# Antibody Fv variants against the lactose-specific EIIA component

The target is the lactose-specific EIIA component of the bacterial phosphotransferase system (PTS), which couples sugar uptake to phosphorylation. The site lies on its helices, where a hydrophobic patch adjoins a surface rich in glutamates.

Target sequence: MNREEATLLGFEIVAYAGEARSYLLEALKAAEKGDYDKAEALCEEANTSIKEAHKAQTSLLTMEASGDDIEYSVTMMHGQDHLMTTLLLRDLMKHLIELYKRESN

Starting antibody Fv: VH: EVQLVQSGAEVKKPGSSVKVSCKASGYTSELYLVHWVRQAPGQGLEWIGEIFPQFSKTKYNQKFKDRATLTVDKSTSTAYMELSSLRSEDTAVYYCARRKLFEPHSGFDVWGQGTLVTVSS VL: DIQMTQSPSSVSASVGDRVTITCKASQSIGKPLAWYQQKPGKSPKLLIYKGGKLASGVPSRFSDSGSGTDFTLTISSLQPEDFATYFCQQTSTLPLTFGGGTKVEIK

Structure prediction before any mutation:
Amino acid sequence: MNREEATLLGFEIVAYAGEARSYLLEALKAAEKGDYDKAEALCEEANTSIKEAHKAQTSLLTMEASGDDIEYSVTMMHGQDHLMTTLLLRDLMKHLIELYKRESN
Amino acid sequence: EVQLVQSGAEVKKPGSSVKVSCKASGYTSELYLVHWVRQAPGQGLEWIGEIFPQFSKTKYNQKFKDRATLTVDKSTSTAYMELSSLRSEDTAVYYCARRKLFEPHSGFDVWGQGTLVTVSS
Amino acid sequence: DIQMTQSPSSVSASVGDRVTITCKASQSIGKPLAWYQQKPGKSPKLLIYKGGKLASGVPSRFSDSGSGTDFTLTISSLQPEDFATYFCQQTSTLPLTFGGGTKVEIK
Repeated sequence: MNREEATLLGFEIVAYAGEARSYLLEALKAAEKGDYDKAEALCEEANTSIKEAHKAQTSLLTMEASGDDIEYSVTMMHGQDHLMTTLLLRDLMKHLIELYKRESN
Repeated sequence: EVQLVQSGAEVKKPGSSVKVSCKASGYTSELYLVHWVRQAPGQGLEWIGEIFPQFSKTKYNQKFKDRATLTVDKSTSTAYMELSSLRSEDTAVYYCARRKLFEPHSGFDVWGQGTLVTVSS
Repeated sequence: DIQMTQSPSSVSASVGDRVTITCKASQSIGKPLAWYQQKPGKSPKLLIYKGGKLASGVPSRFSDSGSGTDFTLTISSLQPEDFATYFCQQTSTLPLTFGGGTKVEIK
């Protein structure tokens, strides 16, 4: 995988992880207003985007494990950071929404 | 304000080629894909392909892959669509349009004005 | 390729009417769907994208619903400037495909 190919893959990861993060942040805003059904639906949309980003990451890991050379790209590294921070936010969503529910009660 | 300005209408004979230009005017710091779409008279829209200008990376609708060629001239901010082996069924308005690179699954937010290509004997 | 089937092909309605246009995909696409408005002699204009997001400057009387295979564009109160042809587009899978269009005529 040459640098341009790695950069295009990085752009995909950034784009899908960014889309997922936006859905998760919208979900928090919905939960803050007490619309928990909307918050859950937005989390499901985020999961769809995360799956697309994760497919790209999995393909990189598979190529590396097969011994294929992968040229370094700053954008690919940036994409990994976007995906990891988005996954962390997703893992926190259940807890954050529950806190909003408890505050409403 | 970003605008996409296309070249003028063309009349072509069967078997010839046409090359439509699409120049971006205005400033944007965003990365985008340029898409090409056509619309036969009184008909719906048909996707031809896309190009990422920075790397000239293309993807084509398989229907057009053997006849369509998408290119860019980055120095003039101009994208081109060339269609070869023209037939009367290729008579249509050809549009360029763009999609923000970082909004996957988004629609096309800016469209060129269209270029009528007429293929007749 | 994913076929997009729009109905009706045309509709006559009065100002103030609620207009509903449907779009069916030949296989599930989830929510990635866009809607366009096209007036005679003009290029298409994006109305809605990614299922429910209004494009900049689009009035709130435009909305959509649906996921999977069945989608609906609704104009809640038709205005004189809404006389146009409307297209759906699936944005899930290449090649991108469009519905055949629905012409909205003011009665």

Residues are numbered sequentially along each chain, with no antibody numbering scheme applied. All structures and outcomes here are computed predictions, and none rests on a binding measurement.

In the starting model, the heavy chain covers the hydrophobic patch. Heavy-chain Phe52, Phe55 and Lys57 in CDR-H2 gather around target Leu8, and heavy-chain Leu31 in CDR-H1 meets target Phe11. Heavy-chain Leu101, Phe102 and Pro104 in CDR-H3 follow the helix from target Phe11 to Glu19. On the acidic side, light-chain Lys50 and Lys53 form salt bridges with target Glu19 and Glu26 respectively, and light-chain Lys31 rests against target Glu45.

Each step edits the best design so far, called the reference, and is compared with it.

## CDR-L1 and CDR-H2, on either side of the site

Step 1 combines heavy-chain Q54E+E103P with light-chain K31F, and predicted affinity falls. Of the three original residues, only light-chain Lys31 has a steady contact, with target Glu45. The variant cannot be placed on the target with confidence, so there are no new contacts to explain the loss or assign it to one edit. The starting design remains the reference.

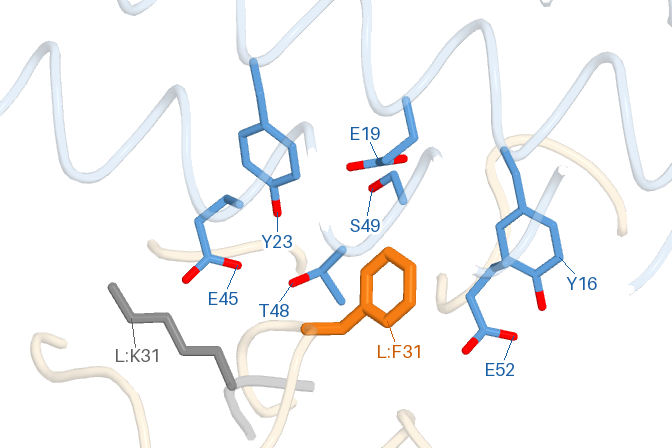
Light-chain K31F near target Tyr23, Glu45 and Ser49, with the old side chain in gray, the new one in orange and target residues in blue. Only one of the repeated predictions is pictured each time, with dashes for its possible hydrogen bonds; the description keeps to bonds found in a majority of the models.

Step 2 makes light-chain K31I alone, and predicted binding is stronger. Where lysine lies against target Glu45 only, isoleucine touches both Leu42 and Glu45 and makes a backbone hydrogen bond to Glu45. Further contacts appear between light-chain Pro32 and target Glu45, light-chain Lys50 and target Tyr23, and heavy-chain Phe55 and target Phe11.

Lysine might seem the natural partner for a glutamate, but this one forms no salt bridge in the starting model. A compact, branched hydrophobic side chain probably makes better use of target Leu42 and lets the surrounding residues settle closer. The edit is carried forward.

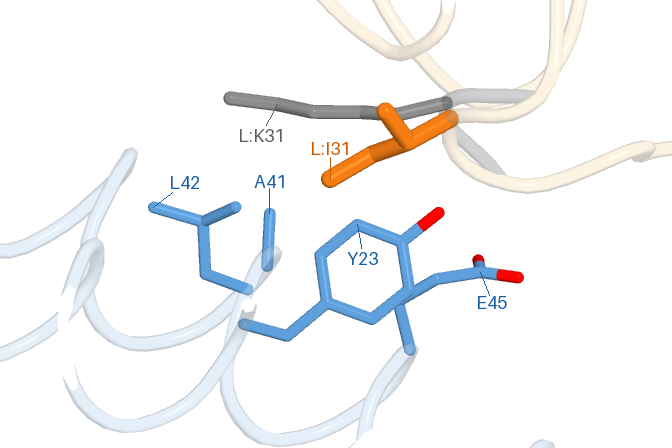
Light-chain K31I, with the two designs overlaid beside target Tyr23, Ala41, Leu42 and Glu45.

Step 3 pairs heavy-chain F55R with light-chain G30A, and is predicted to diminish binding sharply. In the reference, heavy-chain Phe55 spreads across target Glu4, Thr7, Leu8 and Phe11, whereas light-chain Gly30 only grazes target Glu45. No reliable bound arrangement emerges for the variant. Placing a charge against target Leu8 and Phe11 is a plausible cost, although the alanine could also strain a loop that needs glycine's flexibility. Neither edit is kept.

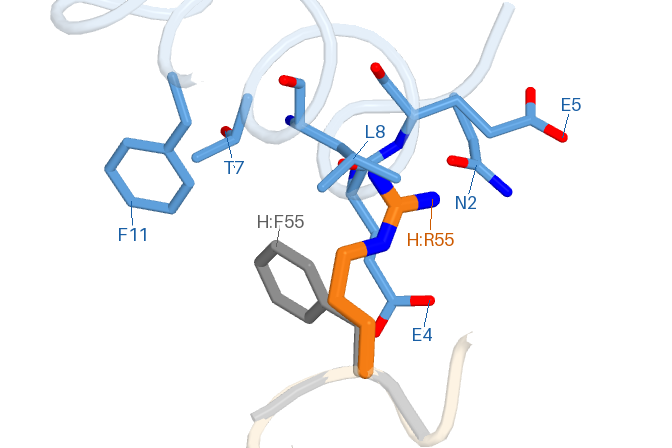
Heavy-chain F55R, overlaid on the reference near target Glu4, Thr7, Leu8 and Phe11.

Step 4 is heavy-chain F52L, which leaves predicted affinity about the same. Phenylalanine contacts target Leu8 and Phe11, and leucine retains only Phe11. The aromatic ring and its reach to Leu8 therefore seem dispensable, perhaps because other CDR-H2 residues also cover that leucine. With no clear gain, the reference keeps its phenylalanine.

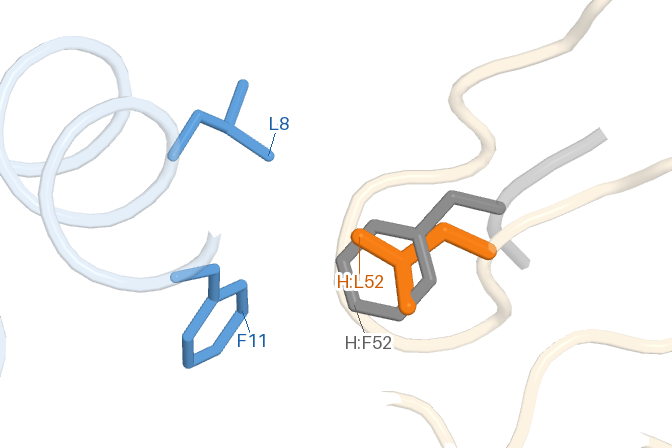
Heavy-chain F52L beside target Leu8 and Phe11.

## CDR-H3 and the light-chain contacts

Step 5 introduces heavy-chain K57G+F102L+P104Y, and the variant is far inferior by the score. All three edits replace residues that touch the target: heavy-chain Lys57 on target Leu8, Phe102 on target Phe11, Val14 and Ala15, and Pro104 on target Ala15, Tyr16 and Glu19. The model finds no convincing complex afterward. Shrinking two side chains while exchanging a rigid proline for a bulky tyrosine could disturb both packing and loop shape, but these effects cannot be separated. The reference stands.

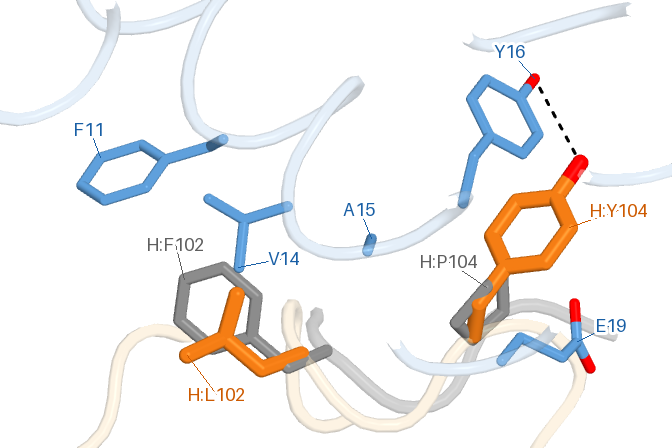
Heavy-chain F102L+P104Y along target Phe11, Val14, Ala15, Tyr16 and Glu19.

In step 6, heavy-chain F102A accompanies light-chain I31K, and predicted binding is much weaker. The first edit removes the ring that covers target Phe11, Val14 and Ala15, and the second takes away the isoleucine that reaches target Leu42. The variant has no dependable placement on the target. Because I31K restores the original lysine, this is simply the starting design with heavy-chain Ala102. That design has a defined interface, which suggests that losing the ring adds a cost of its own. Both edits are dropped.

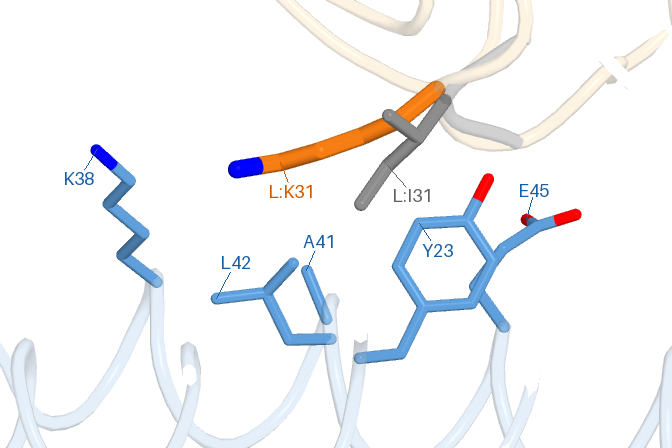
Light-chain I31K, overlaid on the reference near target Tyr23, Ala41, Leu42 and Glu45.

Step 7 applies light-chain G30V+I31Y+K50R, and predicted affinity falls steeply. In the reference, light-chain Gly30 and Ile31 sit by target Glu45, while light-chain Lys50 lies against target Tyr23 and pairs with Glu19. Arginine keeps the positive charge, but all three replacements are larger, so crowding is a possible explanation. The modelled complex is too uncertain to confirm this, and the reference is unchanged.

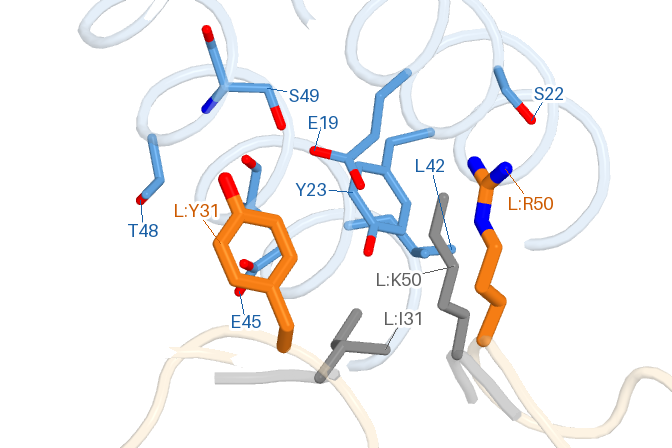
Light-chain I31Y+K50R, overlaid on the reference near target Glu19, Tyr23, Leu42 and Glu45.

## CDR-H3 along the helix from target Phe11 to Glu19

Step 8, heavy-chain S29N+L101F, is predicted to boost binding. Heavy-chain position 29 has no lasting contact as either serine or asparagine. At heavy-chain position 101, leucine touches only target Phe11, while phenylalanine also reaches Ala15. Alanine's small side chain leaves room on a helix surface that a flat ring can cover. This added packing is the likelier source of the gain, though the edits are not tested apart. Both enter the reference.

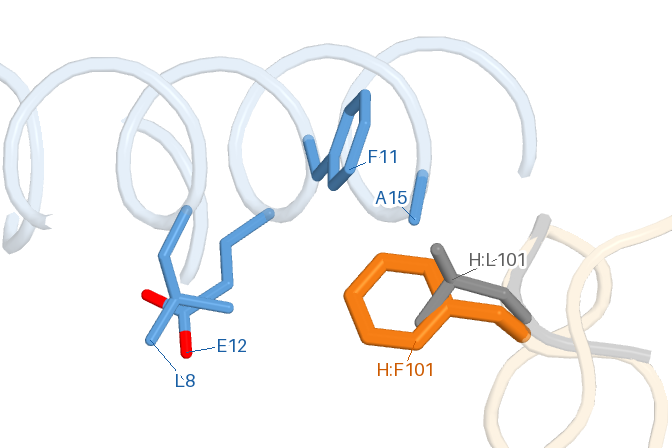
Heavy-chain L101F facing target Leu8, Phe11, Glu12 and Ala15.

Step 9 joins heavy-chain S56G+F102D to light-chain T93S, and the result is far inferior by the score. Heavy-chain position 56 and light-chain position 93 make no steady contact before or after. Heavy-chain Asp102 merely brushes target Ala15, where phenylalanine covers Phe11, Val14 and Ala15. A short, charged side chain is costly to bury against nonpolar surface, making this the most likely cause. Heavy-chain His105 gains a backbone hydrogen bond to target Glu19, evidently too little to compensate, and the edits are discarded.

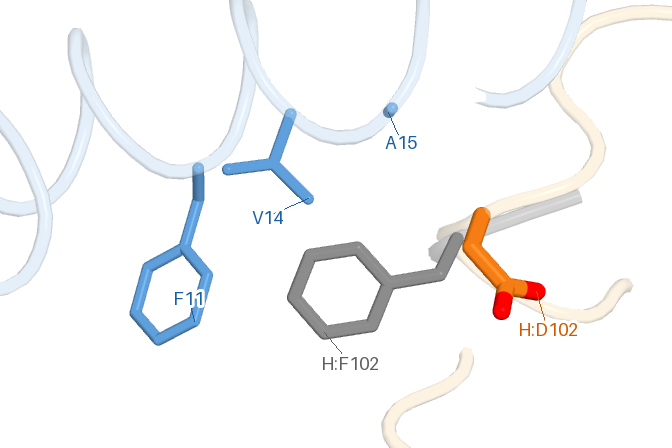
Heavy-chain F102D beside target Phe11, Val14 and Ala15.

With heavy-chain F55N+P104Y and light-chain I29K in step 10, predicted binding is much weaker. The edits replace the ring over target Leu8 with a small polar amide, enlarge the residue facing target Ala15, Tyr16 and Glu19, and put a charge at a position that only skims target Glu45. No trustworthy contacts can be read from the variant. P104Y also appears in the large loss at step 5, which is consistent with a need for proline, but other edits accompany it both times. Nothing is carried forward.

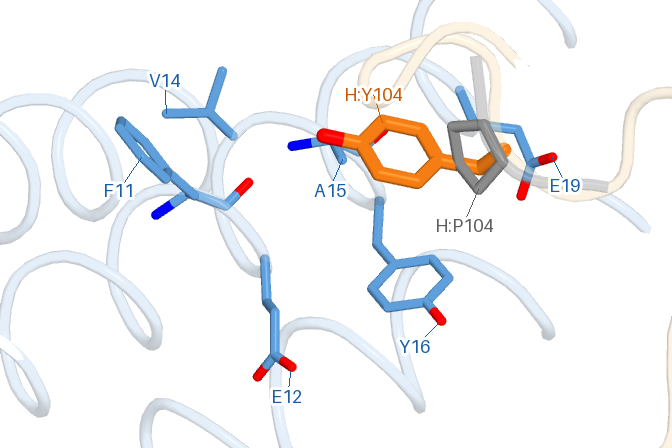
Heavy-chain P104Y, overlaid on the reference near target Ala15, Tyr16 and Glu19.

Step 11 makes heavy-chain F101M+H105N, and predicted affinity falls by a wide margin. In the reference, heavy-chain Phe101 covers target Phe11 and Ala15, while heavy-chain His105 lies against target Tyr16 and Glu19 and hydrogen-bonds to the latter. The variant's position on the target is unresolved. Methionine is still hydrophobic and asparagine can still form hydrogen bonds, so the shape of one or both lost rings may matter. The reference retains both.

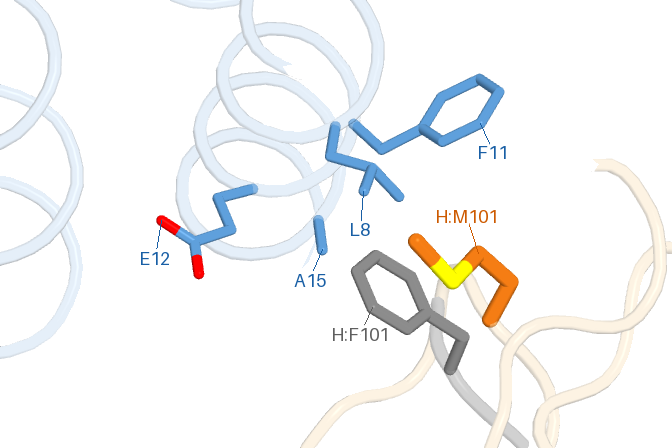
Heavy-chain F101M near target Leu8, Phe11, Glu12 and Ala15.

Step 12 changes the same positions with heavy-chain F101W+H105K, and predicted binding is weaker. Heavy-chain Trp101 keeps the contacts with target Phe11 and Ala15 and adds Val14. Heavy-chain Lys105 gives up target Tyr16, but touches Glu19, makes a backbone hydrogen bond to it and forms a salt bridge with Glu45.

Meanwhile, the unedited heavy-chain Phe102 loses its contacts with target Phe11, Val14 and Ala15. Tryptophan now occupies that same surface, so it may be displacing its neighbor. New contacts at an edited position have to be weighed against those lost elsewhere. The pair is not kept.

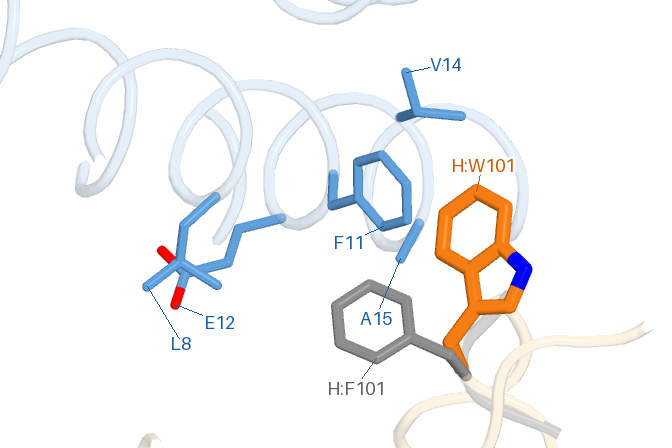
Heavy-chain F101W with target Leu8, Phe11, Glu12, Val14 and Ala15.

## The loops around target Leu8 and the acidic flank

Step 13 combines heavy-chain F55L with light-chain I31Y+K53G, and is predicted to diminish binding greatly. It shrinks the side chain over target Leu8, enlarges the one against target Leu42 and removes the lysine that pairs with target Glu26. The model does not settle on a credible binding arrangement, and any of the three edits could contribute. The reference stays as it is.

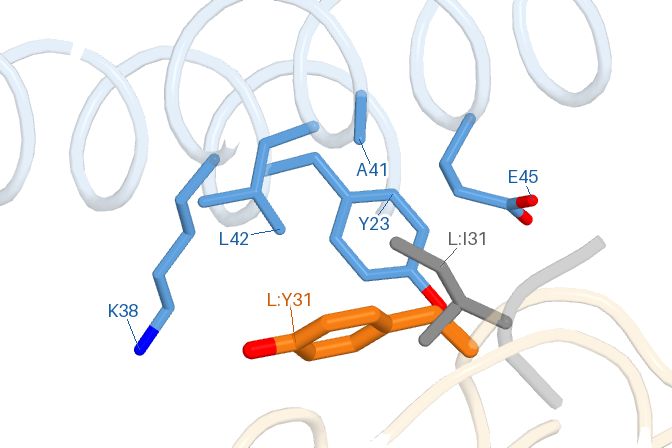
Light-chain I31Y near target Tyr23, Ala41, Leu42 and Glu45.

Step 14 introduces heavy-chain F52L+Q54D+F55Y, and the variant is superior by the score. Heavy-chain Leu52 has only a glancing contact with target Leu8, where phenylalanine meets both Leu8 and Phe11. Heavy-chain Tyr55 retains target Leu8 but gives up Glu4, Thr7 and Phe11, and heavy-chain position 54 still has no steady contact. Elsewhere, heavy-chain Phe101 now extends to target Leu8.

The contacts do not fully explain the gain, since CDR-H2 touches less of the target than before. One possibility is that the reshaped loop lets CDR-H3 sit better on the helix. F52L alone is neutral in step 4, but on an earlier reference, so no single edit can take the credit. All three are carried forward.

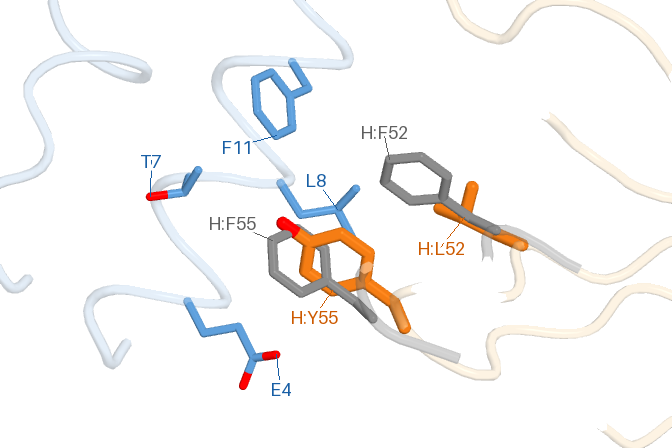
Heavy-chain F52L+F55Y beside target Glu4, Thr7, Leu8 and Phe11.

Step 15 is heavy-chain F101S, and predicted affinity falls sharply. In the reference, this phenylalanine spans target Leu8, Phe11, Glu12 and Ala15, and with serine the model yields no well-defined complex. As the only edit, it ties the loss to this position. Serine is presumably too small and polar to cover that stretch of helix, and it is not kept.

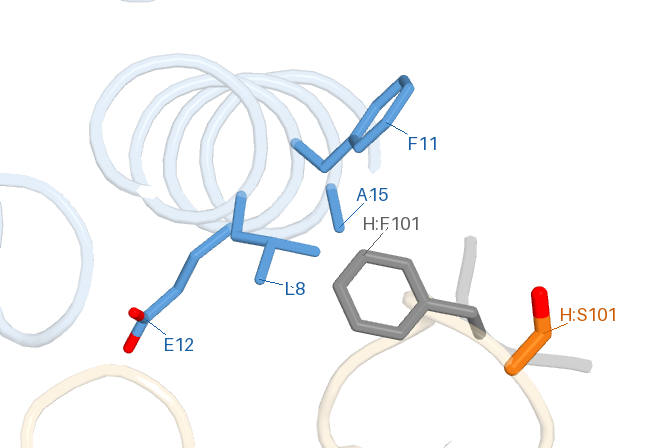
Heavy-chain F101S facing target Leu8, Phe11, Glu12 and Ala15.

## The interface as a whole

The best design is the reference from step 14, carrying heavy-chain S29N+F52L+Q54D+F55Y+L101F and light-chain K31I. Its predicted binding is much stronger than that of the starting design, and its interface is modelled with moderate confidence.

Final antibody Fv: VH: EVQLVQSGAEVKKPGSSVKVSCKASGYTNELYLVHWVRQAPGQGLEWIGEILPDYSKTKYNQKFKDRATLTVDKSTSTAYMELSSLRSEDTAVYYCARRKFFEPHSGFDVWGQGTLVTVSS VL: DIQMTQSPSSVSASVGDRVTITCKASQSIGIPLAWYQQKPGKSPKLLIYKGGKLASGVPSRFSDSGSGTDFTLTISSLQPEDFATYFCQQTSTLPLTFGGGTKVEIK

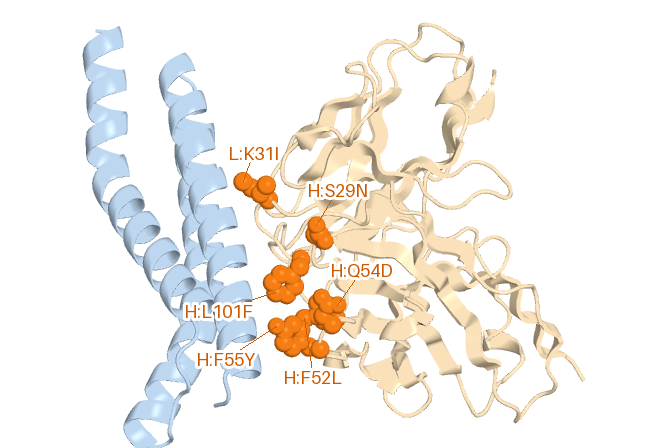
The whole final complex, with the target in pale blue, the Fv in pale orange and side chains that differ from the start as orange spheres.

The predictions favor a hydrophobic CDR-H3 laid along target Leu8, Phe11, Val14 and Ala15, with phenylalanine at both heavy-chain positions 101 and 102. Heavy-chain Pro104 and His105 continue the interface to target Tyr16 and Glu19, although the evidence for keeping them comes only from combined edits. In CDR-H2, the better designs have phenylalanine or tyrosine at heavy-chain position 55, against target Leu8, while heavy-chain position 52 accepts leucine or phenylalanine.

On the acidic flank, the predictions favor a compact hydrophobic isoleucine at light-chain position 31, where it reaches target Leu42 as well as Glu45. The best design also retains light-chain Lys50 and Lys53 as partners for target Glu19 and Glu26, though neither is tested alone.

The clearest things to avoid are small or charged side chains in place of the CDR-H3 phenylalanines. With less certainty, because the edits come in groups, the predictions also disfavor tryptophan at heavy-chain position 101, tyrosine at heavy-chain position 104, nonaromatic residues at heavy-chain position 55 and aromatic ones at light-chain position 31.